# Editing a nanobody against a DUF1330 domain-containing protein

The target is a DUF1330 domain-containing protein from Pseudomonadota, possibly a single domain of it. The site is mostly helical and chemically mixed. A binder has to cover exposed phenylalanine, proline and alanine side chains while accommodating the serines, amides and glutamates around them, which are costly to bury without a polar partner.

Target sequence: MAAFVVVEMEVKDPAAKDRYSKAAGPTIKEFGGEFVAAGAWTQLAGDPGLKNGGIIRFESREQALAWYNSPSYQAALADRDAGMTCRFHLIG

Starting nanobody: QVQLQQSGGGLVQAGGSLRLSCAASGRTFSSGDRGWFRQAPGKEREFVGGILARKDTTTYADSVRGRFTISRDDAKATVYLQMNSLKPEDTAVYYCATIAIRRDGGGGRTKLIWGQGTQVTVSS

Co-folded model of the target and the binder:
Amino acid sequence: MAAFVVVEMEVKDPAAKDRYSKAAGPTIKEFGGEFVAAGAWTQLAGDPGLKNGGIIRFESREQALAWYNSPSYQAALADRDAGMTCRFHLIG
Amino acid sequence: QVQLQQSGGGLVQAGGSLRLSCAASGRTFSSGDRGWFRQAPGKEREFVGGILARKDTTTYADSVRGRFTISRDDAKATVYLQMNSLKPEDTAVYYCATIAIRRDGGGGRTKLIWGQGTQVTVSS
Repeated sequence: MAAFVVVEMEVKDPAAKDRYSKAAGPTIKEFGGEFVAAGAWTQLAGDPGLKNGGIIRFESREQALAWYNSPSYQAALADRDAGMTCRFHLIG
Repeated sequence: QVQLQQSGGGLVQAGGSLRLSCAASGRTFSSGDRGWFRQAPGKEREFVGGILARKDTTTYADSVRGRFTISRDDAKATVYLQMNSLKPEDTAVYYCATIAIRRDGGGGRTKLIWGQGTQVTVSS
């Protein structure tokens, strides 16, 4: 059963965000993850939220969690947290 | 099939040093990446540092940079975490983790493998 990591984010520091993206992108592929959507999004209802997001599909919940907790992804978290405000959720 | 065996740990006074070991059994996995994590009571597990074998680099969380050093002994399939200048806030259960290659999980996918954990307690 497929699982999805849903990311909301807003850039704080473009240089740090760029470093995060370059480090994190290959880790997604390593665990079989694939973006099914990404970019700026339009809020249709609810309290104000973050301006951008993405949805990453993994083959299973196990693969999504293995990716998130991998040493290579975790090594990128300092740049992630410096570069953006974000929320990550897993559906599946 | 891939397993990580941790050793080391224990009680140490603030300012002291301790070395943790993380040995992989089998010596057959292709990835040399190893990460160290820690979890204090009531807190979420946090990344401490790691060695990324393909890039031949080490990285550290800001809270331990300059105090902790990661090294490896490829002949023993073992990664070490040397912890110096220990502080009471370093008290936690420490875990190592590695990436197993595709043949280790039932789907042919990359799998994350955790060691059993070891307690480090730093007294003031």

All structures and binding effects here are computed rather than measured, and may be mistaken. Residues are numbered sequentially along each chain, not by an antibody scheme.

In the starting model, the binder's framework residues F37 and F47 rest on target Q74, and W114 on target N69. From CDR2, L52 covers target P71 and S72, T59 meets target A75, and R54 forms a salt bridge with target E30. From CDR3, I99 and T110 meet target F31, while L112 lies against target A66, N69 and S70. Every edit is made to the binder, starting from the best design so far.

Step 1. T110P, in CDR3, is likely a large improvement. The threonine touches target F31 and hydrogen-bonds to the backbone of target E30 and, through its own backbone, to target Q63. Proline keeps only the F31 contact, while binder F37 gains one with target N69. Since hydrogen bonds are lost, the benefit may come from a stiffer loop and a nonpolar ring beside the phenylalanine. The edit is kept.

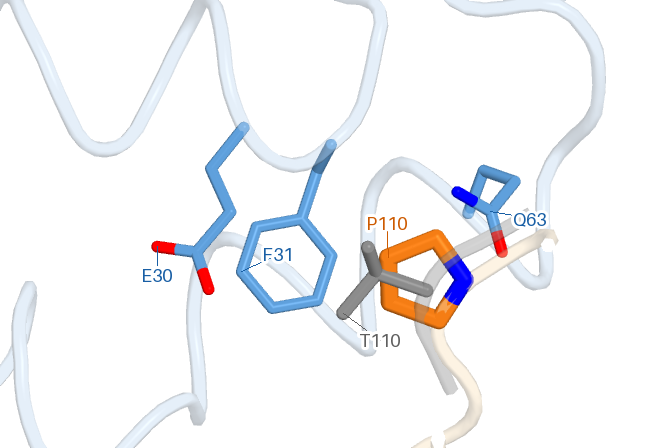
T110P beside target E30, F31 and Q63, with the old side chain gray, the new one orange and the target's residues blue, as in all close-ups. These views use one predicted model apiece and draw its polar contacts as dashes; the text goes by what most predictions agree on, which may be fewer bonds.

Step 2. Modelling places D33H, in CDR1, far below the best design so far. The aspartate sits against target P71, whereas the histidine variant has no reliable docked arrangement. A larger, mostly neutral ring may fit poorly here. D33 stays.

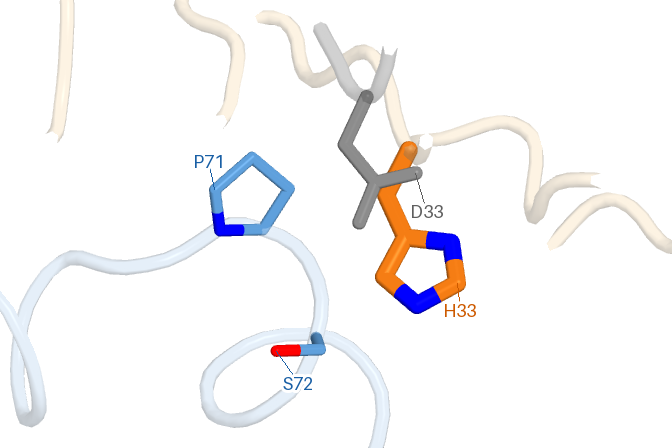
D33H near target P71 and S72.

Step 3. For I99T with I101R, both in CDR3, the predicted consequence is a large gain in binding. I99 touches target F31, S70 and P71, and the smaller threonine retains only F31. I101 has no lasting contact, but arginine forms a salt bridge with target E30. Binder R109 also reaches target G32, P110 regains the backbone hydrogen bond to target Q63, and F37 leaves target N69. The new charge pair is a plausible contributor, although the two edits cannot be separated. Both are carried forward.

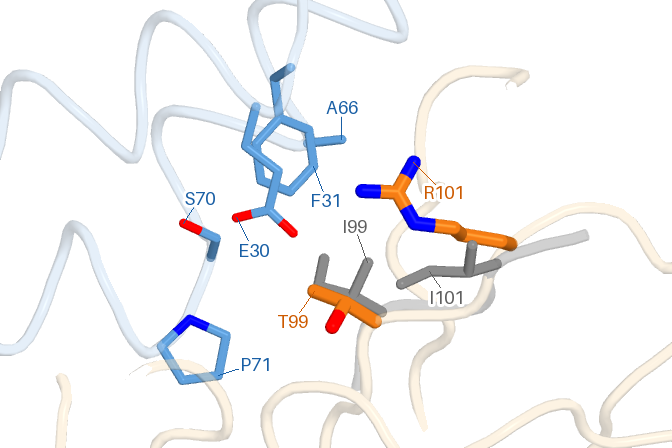
I99T and I101R with target E30, F31, A66, S70 and P71.

Step 4. As a result of A97E, at the base of CDR3, predicted affinity falls sharply. Alanine only grazes target P71, while glutamate presses against it. Binder F37 gains target N69, and F47 loses target A75. The added contact probably costs more than it returns, because proline offers nothing to compensate a carboxylate. A97 stays.

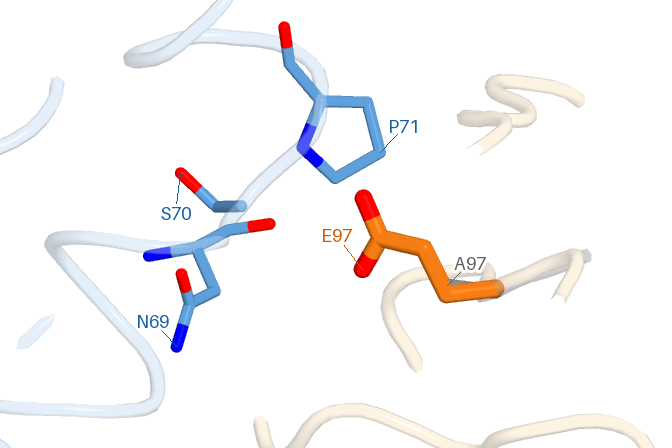
A97E beside target N69, S70 and P71.

Step 5. R54P in CDR2, together with R109Y in CDR3, is likely an improvement. R54 no longer holds a stable target contact by this stage, and proline makes none either. R109 lies on target F31, G32 and Q63 and forms a salt bridge with target E59. Tyrosine gives up that bridge but lies against all four residues. Its flat ring may suit this patch, though an effect of proline on CDR2 shape could also contribute. Both edits are kept.

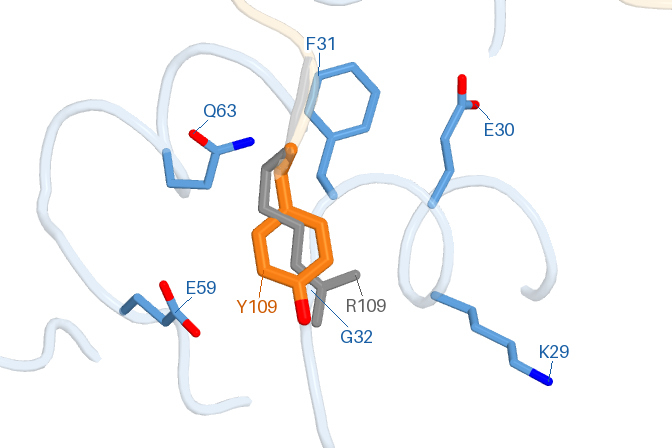
R109Y with target K29, E30, F31, G32, E59 and Q63.

Step 6. The calculation puts T99V with L112W, both in CDR3, far below the best design so far. Beforehand, T99 touches target F31, and L112 touches target A66 and N69. Afterwards, no dependable complex emerges. Tryptophan may be too bulky against the helix, but the loss of the threonine hydroxyl could matter too. Neither edit is kept.

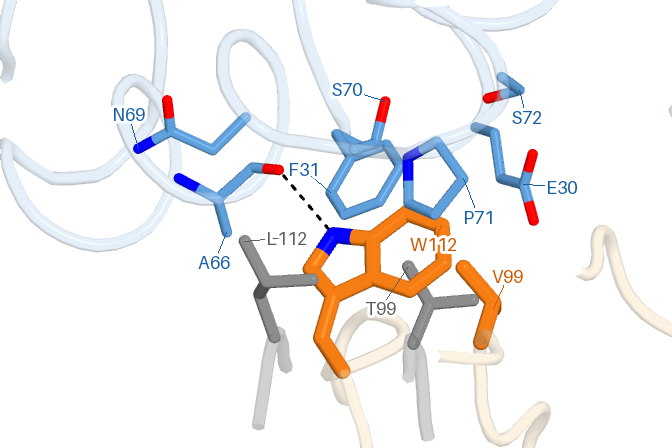
L112W and T99V with target E30, F31, A66, N69, S70, P71 and S72.

Step 7. For L52D, in CDR2, the expected consequence is a loss of binding. Leucine covers target P71 and S72, whereas aspartate finds no lasting contact. Binder D33, which by now hydrogen-bonds to target S72 and its backbone, loses those bonds and its P71 contact. T59 gains target A75. Leucine may both cover the proline and help hold D33 in place, which a second carboxylate would do poorly. L52 stays.

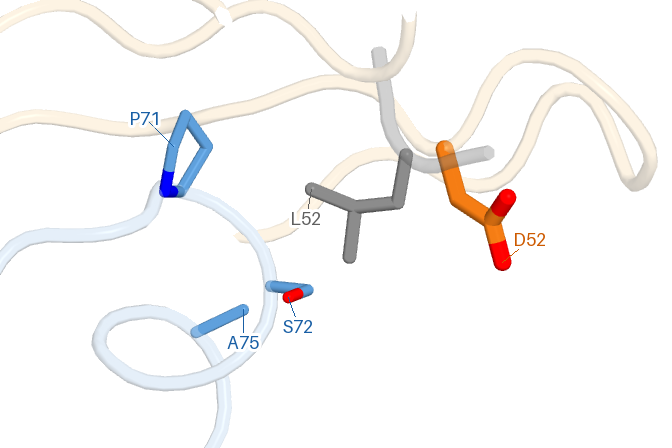
L52D near target P71, S72 and A75.

Step 8. With R34K in CDR1 and T59F in CDR2, predicted affinity decreases. Lysine, like arginine, only brushes target P71. Phenylalanine turns a marginal contact with target A75 into a full one, and binder L112 gains target S70. However, binder D33 loses its hold on target S72 and lies near the like-charged target E30. That exchange appears unfavorable, whichever edit causes it. Both are dropped.

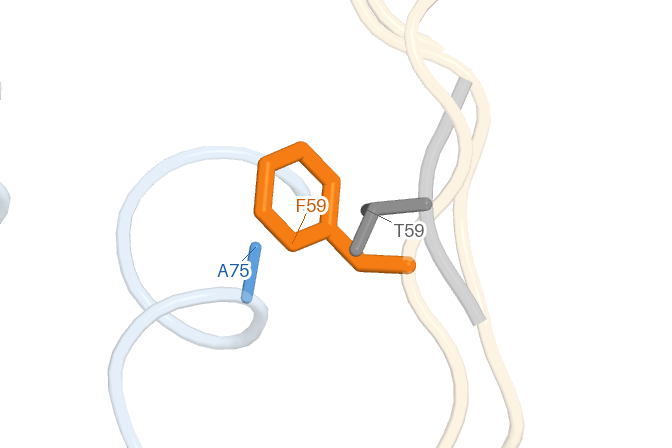
T59F beside target A75.

Step 9. D33L in CDR1, together with Y109S in CDR3, is likely a major setback. The contacts of D33 with target P71 and S72, and of Y109 with target F31, G32, E59 and Q63, give way to a complex too uncertain to interpret. Leucine cannot accept hydrogen bonds and serine covers far less surface than tyrosine, so either could be responsible. Neither is kept.

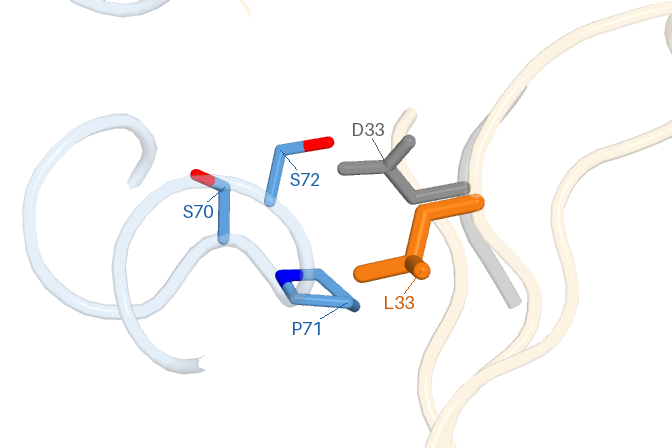
D33L, overlaid on the earlier design's pose, with target S70, P71 and S72.

Step 10. Modelling ranks R34F, in CDR1, below the best design so far. Both side chains make only glancing contact with target P71. Neighboring binder D33 nevertheless loses its hydrogen bonds and contact with target S72, while T59 gains target A75. This single edit suggests that R34 acts indirectly, perhaps by positioning D33. R34 stays.

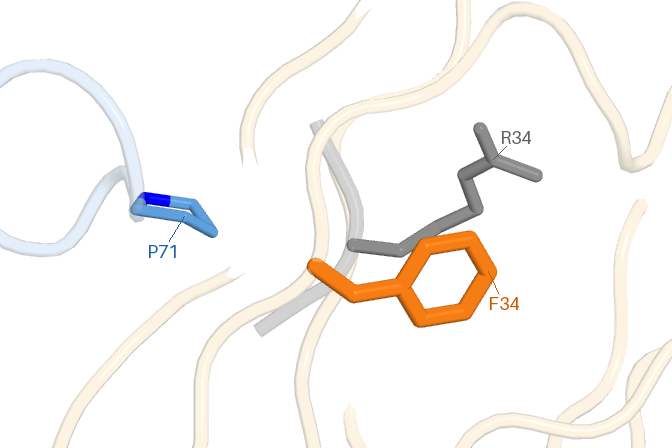
R34F near target P71.

Step 11. For L52Q in CDR2 with Y109V in CDR3, the computed consequence is a large loss of binding. Glutamine leaves target P71 and only skims S72 and A75. Valine retains target F31 and Q63 but not G32 or E59. Binder D33 loses P71 and its bonds to S72, while T59 gains target A75 and L112 gains target S70. Coverage thins at two separate patches, and both may contribute. The edits are dropped.

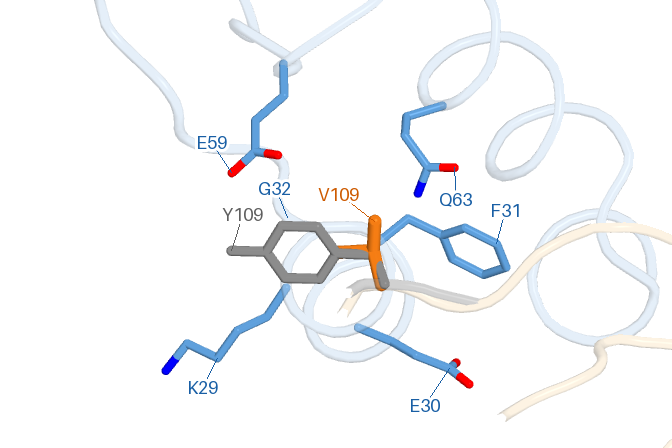
Y109V with target K29, E30, F31, G32, E59 and Q63.

Step 12. After G108L and Y109R, both in CDR3, predicted affinity roughly holds. Neither glycine nor leucine at 108 engages the target steadily. Arginine at 109 keeps target G32 and Q63, loses F31 and restores the salt bridge with E59. Charge pairing may offset the lost ring contact, which cautions against crediting step 5 to tyrosine alone. The best design so far is unchanged.

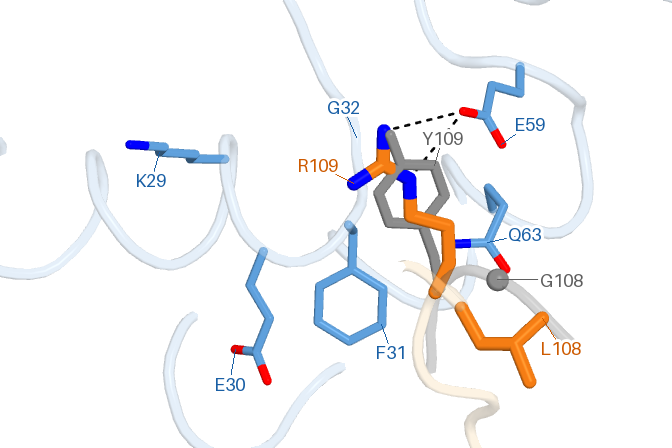
Y109R and G108L with target K29, E30, F31, G32, E59 and Q63.

Step 13. L52G in CDR2, together with A97P in CDR3, is likely a severe setback. L52 covers target P71 and S72, and A97 grazes P71, but the variant settles into no trustworthy binding mode. Glycine removes the leucine's nonpolar surface, and proline may distort the base of CDR3. Their effects cannot be separated, and neither is kept.

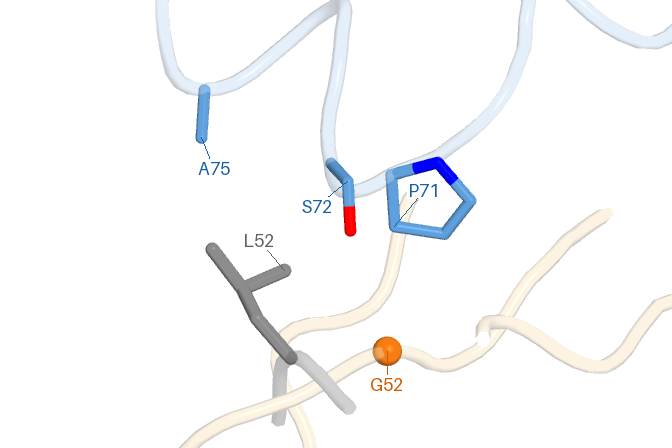
L52G near target P71, S72 and A75.

Step 14. The calculation places D33P, in CDR1, far below the best design so far. Aspartate touches target P71 and hydrogen-bonds to S72, whereas proline makes only faint contact with either. Binder F47 also loses target P71 and L52 loses target S72, although T59 gains target A75. Together with step 2, this suggests that a small hydrogen-bond acceptor at 33 helps seat the surrounding residues. D33 stays.

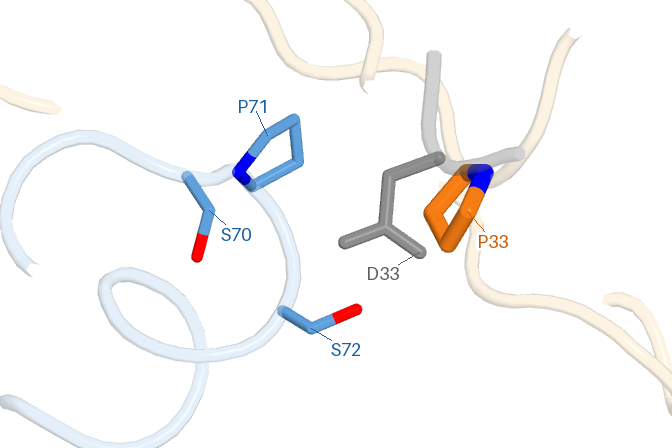
D33P beside target S70, P71 and S72.

Step 15. For T99H with Y109R, both in CDR3, the predicted consequence is much weaker binding. Histidine touches target F31, as threonine does. Arginine retains target F31, G32 and Q63 and forms a salt bridge with E59. Binder D33 loses target P71 and its bonds to S72, while T59 gains target A75. Because Y109R is tolerated alongside G108L in step 12, histidine is the likelier cause, perhaps through its ring shifting the binder. Both edits are dropped.

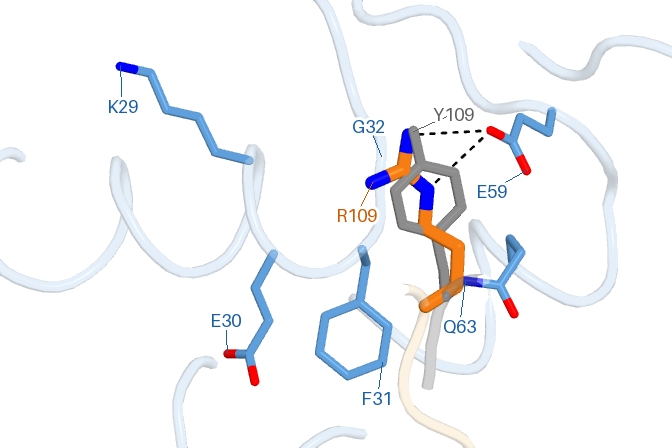
Y109R with target K29, E30, F31, G32, E59 and Q63.

Step 16. As a result of R34K in CDR1 and L112R in CDR3, expected affinity drops steeply. R34 grazes target P71 and L112 rests on target A66 and N69, but the variant cannot be placed with confidence. A long, charged side chain may suit the leucine's site poorly, although R34K also appears in the setback of step 8. Neither is kept.

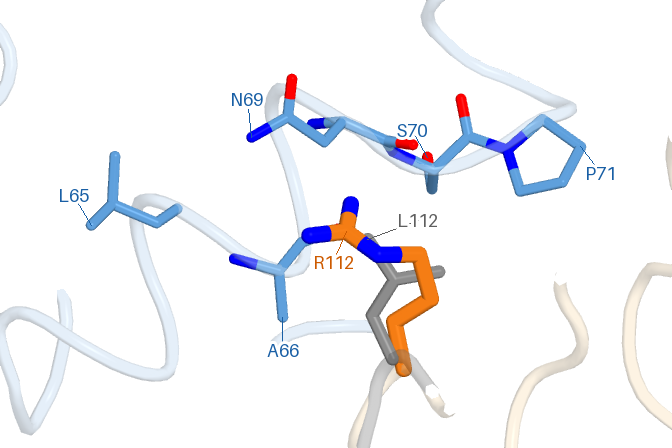
L112R with target L65, A66, N69, S70 and P71.

Step 17. L52R in CDR2, together with L112N in CDR3, is likely a setback. Arginine gives up target P71 and S72 without finding another stable contact. Asparagine replaces the leucine's fit against target A66 and N69 with a hydrogen bond to the A66 backbone and a contact with S70. Binder D33 again loses target P71 and its bonds to S72, while T59 gains target A75. The new hydrogen bond apparently does not make up for these losses. Both edits are dropped.

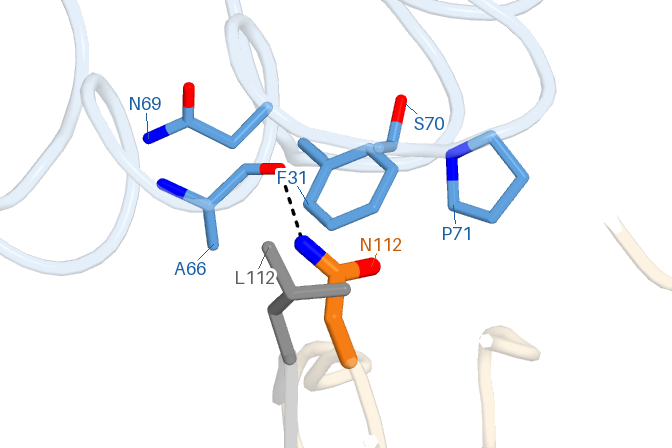
L112N with target F31, A66, N69, S70 and P71.

The best design overall is that of step 5, carrying R54P, I99T, I101R, R109Y and T110P. It is predicted to bind far better than the starting nanobody, and its interface is modelled with confidence.

Final sequence: QVQLQQSGGGLVQAGGSLRLSCAASGRTFSSGDRGWFRQAPGKEREFVGGILAPKDTTTYADSVRGRFTISRDDAKATVYLQMNSLKPEDTAVYYCATTARRRDGGGGYPKLIWGQGTQVTVSS

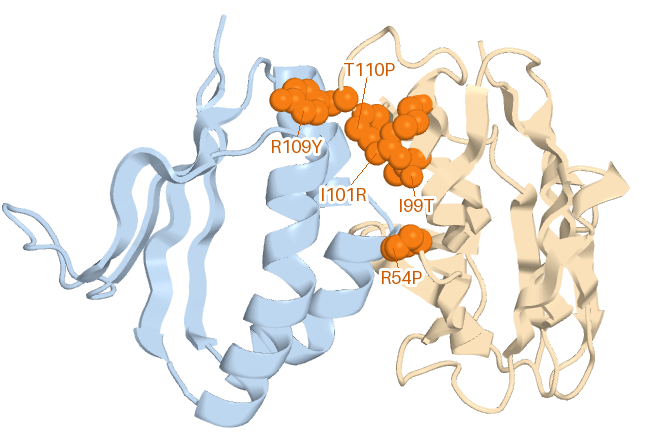
The whole final complex, with the target pale blue, the binder pale orange and the side chains that differ from the start as orange spheres.

The predictions favor a binder that holds two patches. At target P71 and S72, they favor a small hydrogen-bond acceptor, binder D33, beside a nonpolar L52, with R34 as probable indirect support. At target F31 and its neighbors, they favor proline at binder position 110, threonine at 99, and a tyrosine at 109 that spans target F31, G32, E59 and Q63, with arginine a possible alternative. R101 arrives with a large predicted gain, but its salt bridge to target E30 is not among the final contacts. Binder L112 and the framework aromatics F37, F47 and W114 complete the interface along target A66, N69, P71, Q74 and A75, though the aromatics are never varied.

The predictions disfavor acidic side chains at binder positions 52 and 97, and replacement of D33 or R34. With less certainty, because the edits come in pairs, they also disfavor histidine at 99, small residues at 109, and bulky or charged residues at 112. Added contact with target A75 accompanies several predicted losses and does not appear to compensate for breaking the hydrogen bonds to target S72.